Side-chain replacements in a minibinder directed at a phage protein

The target is a phage protein, or possibly one domain of it. Its site combines a helical surface with an adjacent β-strand, and the binder is an 85-residue miniprotein. All structures and binding effects described here come from computational prediction rather than measurement.

Target sequence: MPIKLSSVNVRIAGPDGRVLSEGRAEFSGTAFWLAAQREMKLRHLVGTSFEGALTYLADNGYNVTFSKGEKQ

Starting binder sequence: SKLKVVRFNAGSFSFKIELEQDKNGKWIAPGKVEITSPNAKDVEVYPEPGRVRIEITLNGRRILITIDFDENGEIDEINIRRLPD

Backbone model:
């Protein structure tokens, strides 16, 4: 039986801890892309692989957090 | 002992995490974390009470995935970051 996570909050924070983008999505491989689309510095990650985008974020010291969503 | 299985997907990764509840009521993954991915290498798993830390090598970078579990053994938070050099 498949386990389905409820909607999640996706937060992308820069190296200084400042939140660059945050939004809600169903948990999936694309959740952080939705958040990245909203941030001009990260728009070039749209259409790249999940792994490639993570590599870029890691190289630049960004952190990605998926958490249980707050009510929206 | 009490047992459950948590599954989730992220990109090309597919995770299967078997959890057992310890004597203090904390969920821990002592048995098995299965990761299916064509791109991940050198996977190391470090279970802790209430969380699991998973280190992988992805495109030459060492990545830490930290998964926190709530009191019911459900995923509460997933953090992904590069380990410091």
């Amino acid at each position: 039986m498949p386990i389905k996570l409820s909607s999640v909050n996706v937060r992308i924070a820069g190296p200084d801890g400042r939140v660059l983008s945050e939004g809600r999505a169903e948990f999936s491989g694309t959740a952080f892309w939705l958040a990245a689309q909203r941030e001009m510095k990260l728009r070039h990650l749209v259409g790249t692989s999940f792994e490639g985008a993570l590599t870029y974020l890691a190289d630049n010291g960004y952190n990605v957090t998926f958490s249980k969503g707050e009510k929206q | 002992s009490k047992l459950k299985v948590v599954r989730f997907n992220a990109g090309s990764f597919s995770f299967k995490i078997e959890l057992e509840q310890d004597k203090n009521g904390k969920w821990i993954a002592p048995g098995k974390v299965e990761i299916t991915s064509p791109n991940a290498k050198d996977v190391e798993v470090y279970p802790e009470p209430g969380r699991v830390r998973i280190e992988i090598t992805l495109n030459g970078r060492r990545i830490l995935i930290t998964i926190d579990f709530d009191e019911n053994g459900e995923i509460d938070e997933i953090n992904i970051r590069r380990l410091p050099d």

Initially, binder strand 8 pairs with the target strand through backbone hydrogen bonds from Asp76, Ile78 and Ile80 to target Lys68, Phe66 and Val64, respectively. Other binder residues meet the target's helical surface at Phe50, Glu51, Thr55, Ala58 and Asp59. Each variant is made from, and compared with, the best design so far, called the parent.

R7K/A10L/G11D/R82K is predicted to be tolerated, without enough change to displace the parent. Binder Lys7 gains a backbone hydrogen bond with target Ile3, the larger Leu10 reaches target Phe66 as well as Phe50, and binder Asp11 hydrogen-bonds to the Phe50 backbone. Binder Lys82 still rests against target Ala58 but lacks arginine's salt bridge to Asp59, so gains and losses may cancel.

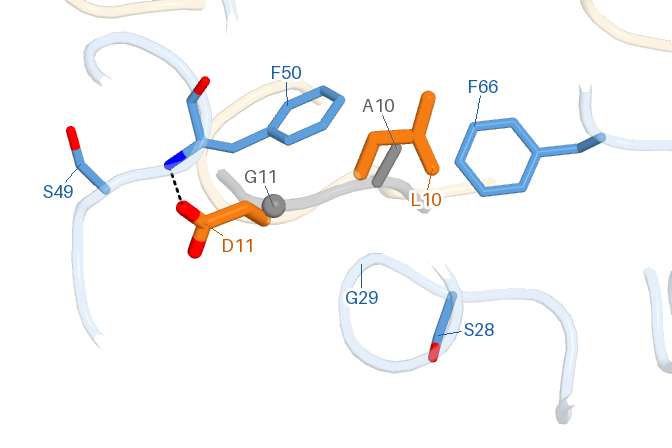
A10L and G11D are shown near target Ser28, Phe50 and Phe66, with old side chains gray, new ones orange and target residues blue. These views use one predicted model apiece and draw its polar contacts as dashes; the text counts only contacts that most of the models share.

With L58K/E77V, predicted affinity decreases. In the parent, Leu58 lies against target Glu51 and Glu77 against target Thr65. Lysine might seem a good partner for Glu51, but the variant cannot be placed reliably, and either replacement could be responsible.

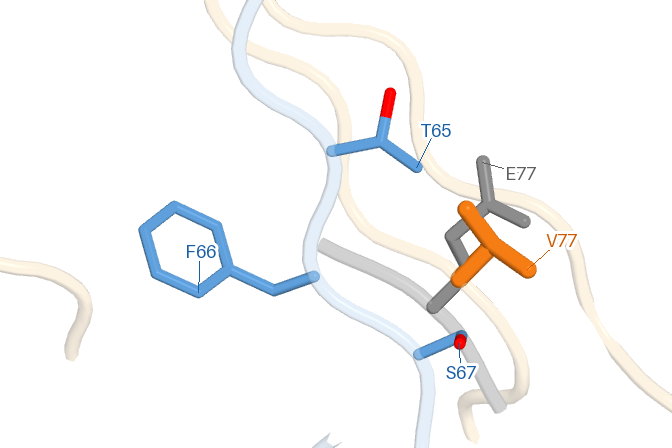
E77V is shown beside target Thr65, Phe66 and Ser67.

V6I leaves predicted affinity essentially unchanged and is not kept. Binder Val6 only grazes target Ile3, and isoleucine makes no lasting contact, suggesting a peripheral position. A salt bridge appears between binder Glu74 and target Lys68 without evident benefit.

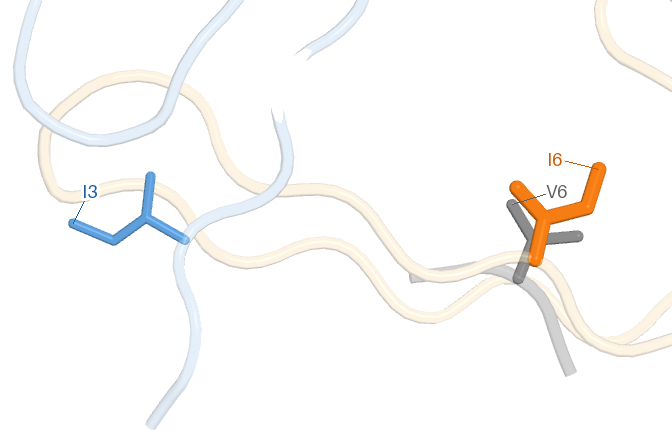
V6I is shown with target Ile3.

G11V/N39I/L58A/R61K is predicted to be damaging. The parent's Gly11 and Asn39 hardly reach the target, whereas its Leu58 contacts target Glu51 and its Arg61 lies on target Thr55 while pairing with Asp59. Shortening the latter two binder side chains may loosen the fit against the helix, although no dependable model of the complex confirms this.

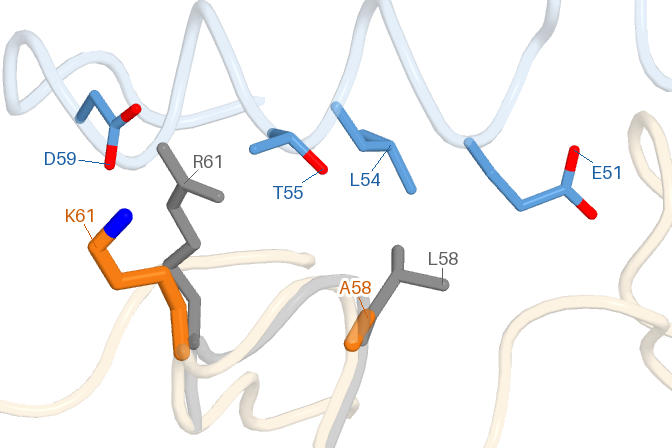
R61K and L58A appear near target Glu51, Thr55 and Asp59, with the variant overlaid on the parent's pose.

Predicted affinity decreases for G11F/N59T/E77Q/I78Y. The replacements alter binder Asn59, which hydrogen-bonds to target Thr55, and binder Ile78, which sits against target Phe27 and Phe66. New aromatic rings at binder positions 11 and 78 could crowd the interface, but the variant's placement is uncertain and no cause is isolated.

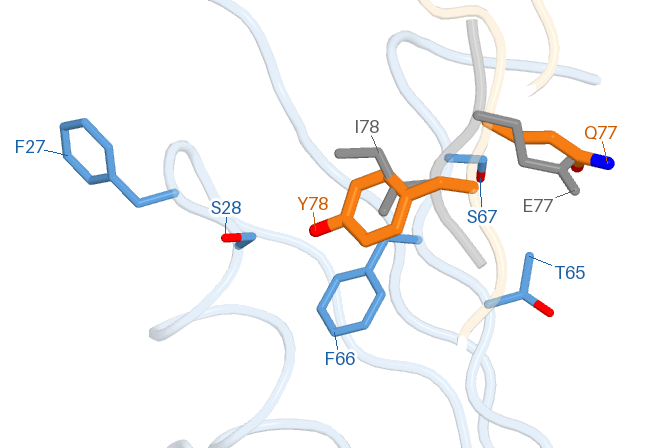
I78Y and E77Q are shown with target Phe27, Thr65 and Phe66.

S12R/R61E is predicted to be severely damaging. It removes the serine hydroxyl that bonds to target Glu51 and reverses the charge facing target Asp59. Repulsion between binder Glu61 and that aspartate is plausible, though the new contacts cannot be established.

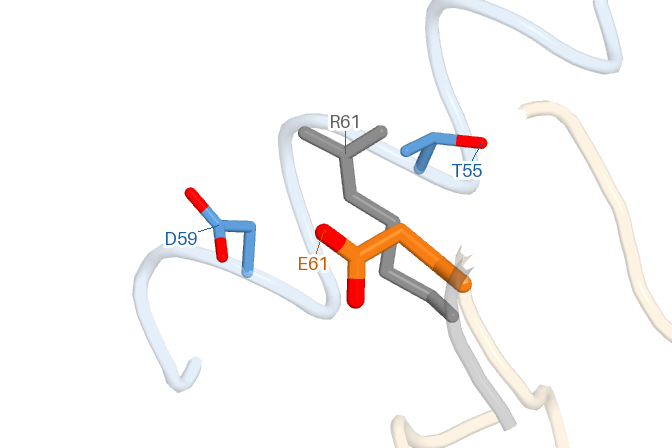
R61E is shown opposite target Thr55 and Asp59.

For E77D/R82I, predicted affinity decreases sharply. The parent's Glu77 contacts target Thr65, while its Arg82 lies across target Ala58 and pairs with Asp59. No reliable arrangement emerges for the variant. Since lysine is tolerated at binder position 82 in an earlier combination, isoleucine may lack the necessary length or positive charge.

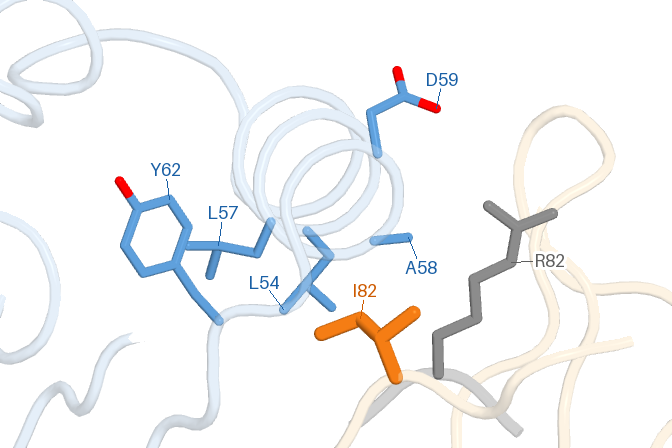
R82I is shown among target Leu54, Ala58 and Asp59.

F8A is predicted to be tolerated but brings no gain, so Phe8 stays. The binder loses the contacts of both Phe8 and Ile78 with target Phe27, while its Phe13 gains one with target Leu54. In this parent, the ring appears dispensable.

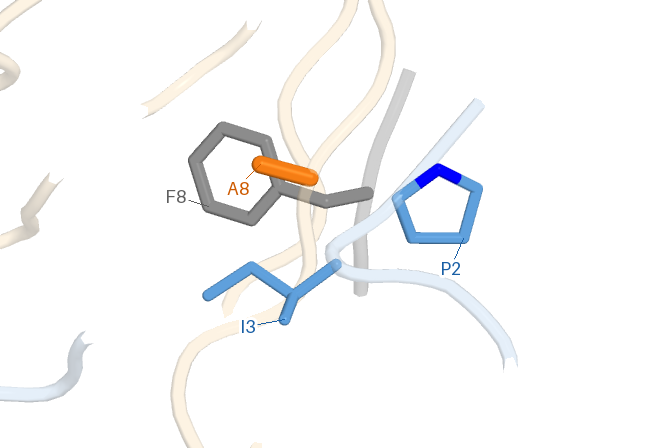
F8A appears near target Pro2 and Ile3, with the parent overlaid on the variant's pose.

S12N/L58E is predicted to be damaging. Both original binder residues contact target Glu51, serine by hydrogen bonding and leucine through its nonpolar side chain. A glutamate at position 58 could repel Glu51, although the variant's geometry is unresolved.

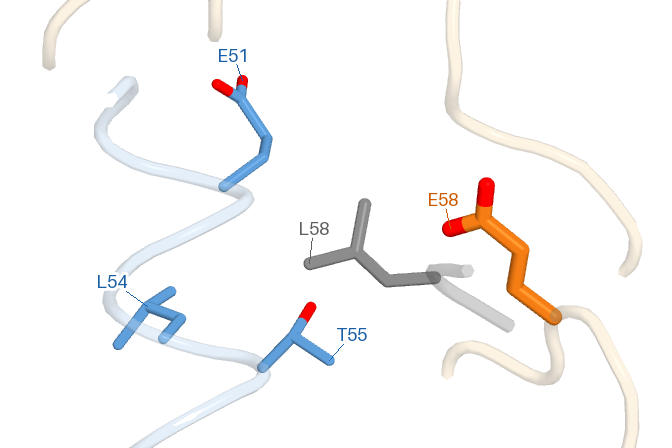
L58E appears near target Glu51, Leu54 and Thr55, with the variant superimposed on the parent's pose.

V5N/V6I/F13H/I78N causes a large decrease in predicted affinity. Binder positions 5 and 6 have little target contact, and V6I alone is tolerated. Suspicion therefore falls on the more polar replacements for Phe13, which covers target Phe50 and Glu51, and Ile78, which meets target Phe27 and Phe66. Their effects cannot be separated, and the complex is not modelled with confidence.

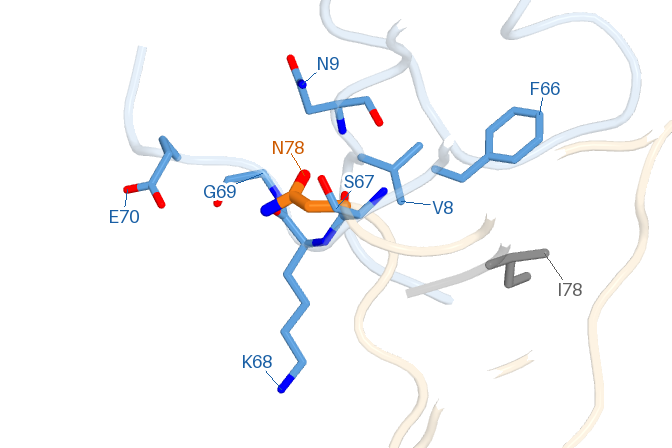
I78N appears near target Phe66, Ser67 and Lys68, with the variant set onto the parent's pose.

D76L is predicted to be strongly advantageous, and this variant becomes the parent. Binder Asp76 has a backbone hydrogen bond with target Lys68, whereas Leu76 only brushes target residues 66 to 68, so local contacts do not explain the gain. Elsewhere, binder Phe8 moves from target Phe27 to Ser28 and Phe66, and binder Pro38 meets target Glu51. Binder Ser12 loses a hydrogen bond to Glu51, and Ile78 leaves target Phe27. Exchanging a charge for a nonpolar side chain better suited to a strand may let the whole interface settle differently.

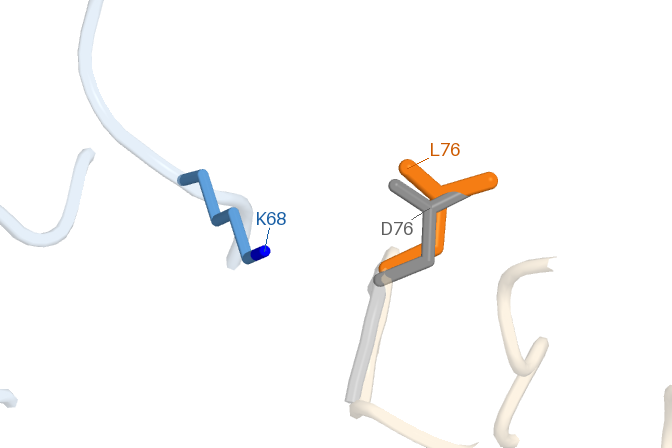
D76L is shown beside target Lys68.

With F8L/A10G/N39D/R61H, predicted affinity decreases greatly. The replacements shrink the binder side chains facing target Phe66 and Phe50, put an acid where Asn39 hydrogen-bonds to target Glu51, and remove an arginine paired with target Asp59. Any of these could contribute, as the variant has no trustworthy placement.

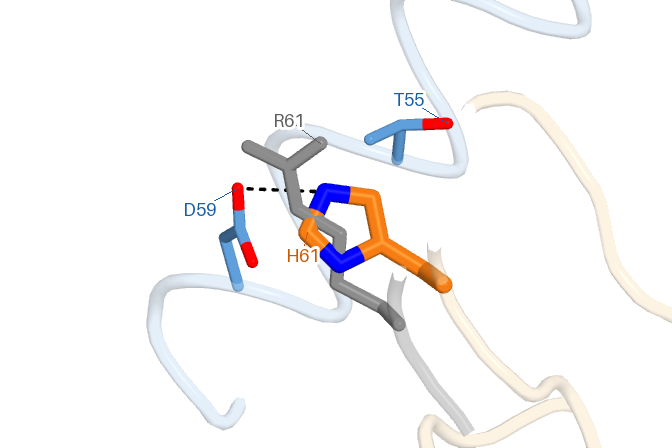
R61H is shown with target Thr55 and Asp59.

N39F/I63L is predicted to be highly damaging. Binder Phe39 touches target Glu51 but cannot reproduce asparagine's hydrogen bond, and binder Ser37 also loses its bond to that residue, although Ser12 bonds to it again. Binder Phe8 slips back from target Ser28 and Phe66 to Phe27. Binder position 63 only skims target Ala58 either way, making the disturbed polar contacts around Glu51 the likelier cause.

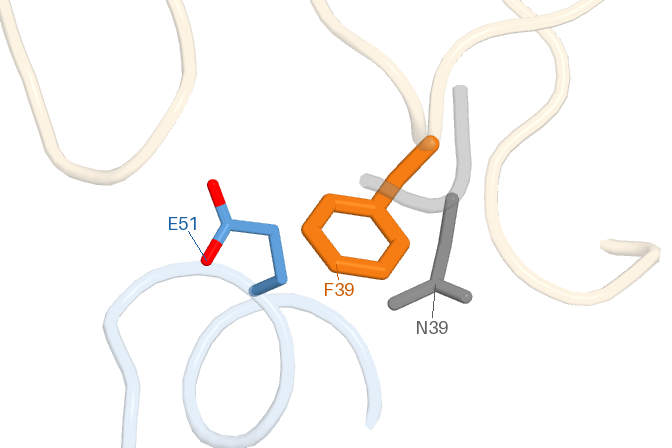
N39F is shown next to target Glu51.

F8I alone produces a steep decrease in predicted affinity. The parent's ring lies against target Ser28 and Phe66, and a smaller, branched side chain probably cannot fill that space, though its own contacts are uncertain. The earlier tolerance of alanine suggests that Phe8 becomes important only after the interface rearranges with D76L.

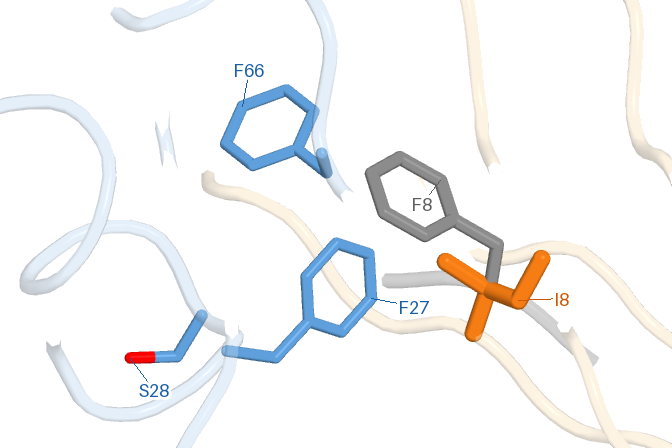
F8I is shown among target Phe27, Ser28 and Phe66.

R82T is predicted to be severely damaging. Binder Arg82 spans target Ala58 to pair with Asp59, and the threonine variant yields no convincing complex. Together with the lysine and isoleucine variants, this suggests a preference for a long, positive side chain, even without a direct salt bridge.

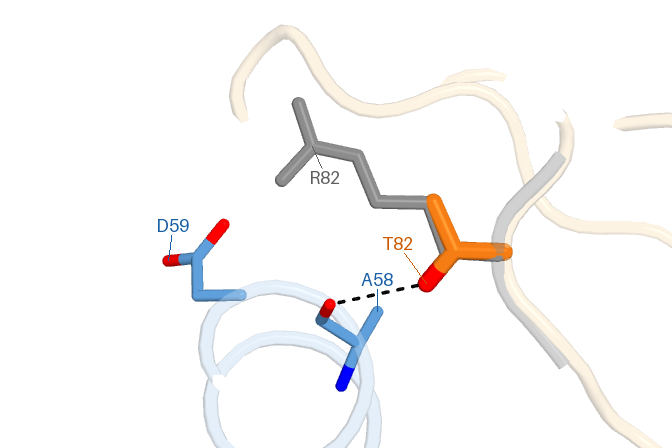
R82T is shown beside target Ala58 and Asp59.

Predicted affinity decreases markedly with F13I/S37E/L76R/R81K. Binder Ile13 retains contact with target Phe50 but not Glu51, and binder Glu37 puts a like charge against Glu51 in place of serine's hydrogen bond. Binder Phe8 and Pro38 also lose their packing. Binder Arg76 restores the backbone bond to target Lys68 and Lys81 still meets target Asn63, apparently without compensating.

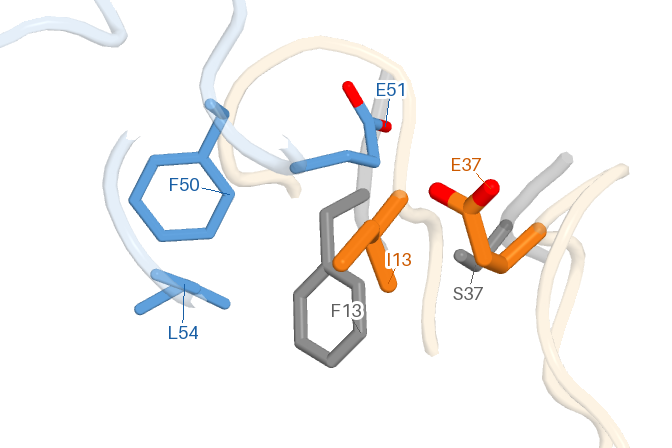
F13I and S37E are shown with target Phe50, Glu51 and Leu54.

V6A/N9R/D68T/I78E is predicted to be advantageous, and all four replacements are carried forward. Binder positions 6 and 68 make no persistent target contact, and Arg9 loses the backbone hydrogen bond that Asn9 makes to target Ser28. Despite its charge, binder Glu78 preserves both the backbone bond and the packing with target Phe66. Binder Leu76 gains a backbone bond to target Lys68, and Ile80 gains contact with target Val64. Closer strand pairing may explain the improvement, but no single replacement can be credited.

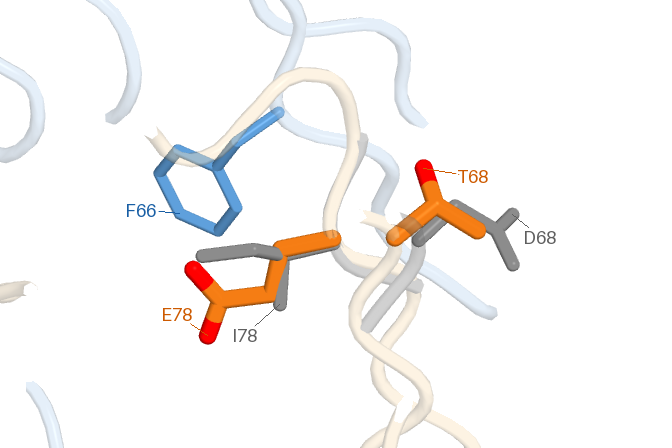
I78E and D68T are shown with target Phe66.

With S12T/I63L, predicted affinity increases, and both replacements are kept. Neither serine nor threonine at binder position 12 holds a steady contact here, and position 63 remains at the fringe of target Ala58, so the contacts leave the gain unexplained. The result does support N39F as the likelier source of damage in N39F/I63L.

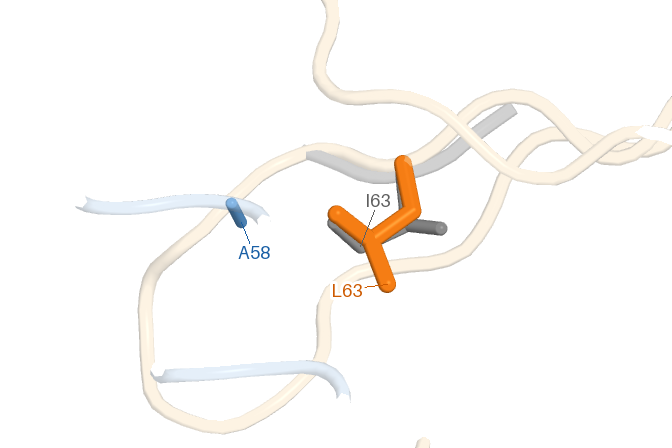
I63L is shown near target Ala58.

The best design overall carries V6A/N9R/S12T/I63L/D68T/D76L/I78E. Its predicted affinity is far above that of the starting binder, and its interface is modelled with confidence.

Final binder sequence: SKLKVARFRAGTFSFKIELEQDKNGKWIAPGKVEITSPNAKDVEVYPEPGRVRIEITLNGRRLLITITFDENGEILEENIRRLPD

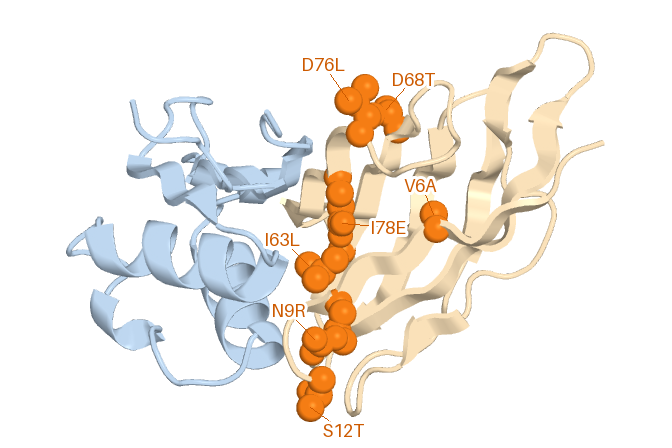
The whole final complex is shown with the target pale blue, the binder pale orange and side chains that differ from the start as orange spheres.

The predictions favor a binder whose positions 76, 78 and 80 pair through the backbone with target Lys68, Phe66 and Val64. Leucine is strongly preferred to aspartate at 76, while 78 accommodates isoleucine or glutamate. With Leu76 present, they favor aromatic Phe8 against target Ser28 and Phe66. They also favor a long, positive side chain at binder position 82, near target Ala58 and Asp59.

Less directly, the combined replacements support keeping binder Phe13 over target Phe50, binder Arg61 paired with target Asp59, and binder Asn59 bonded to target Thr55. Target Glu51 appears best served by small hydrogen-bond donors, binder Ser37 and Asn39, with nonpolar Leu58 alongside. The predictions argue against acids facing target Glu51 or Asp59, bulky nonpolar groups at binder position 39, and β-branched side chains in place of binder Phe8 or Arg82.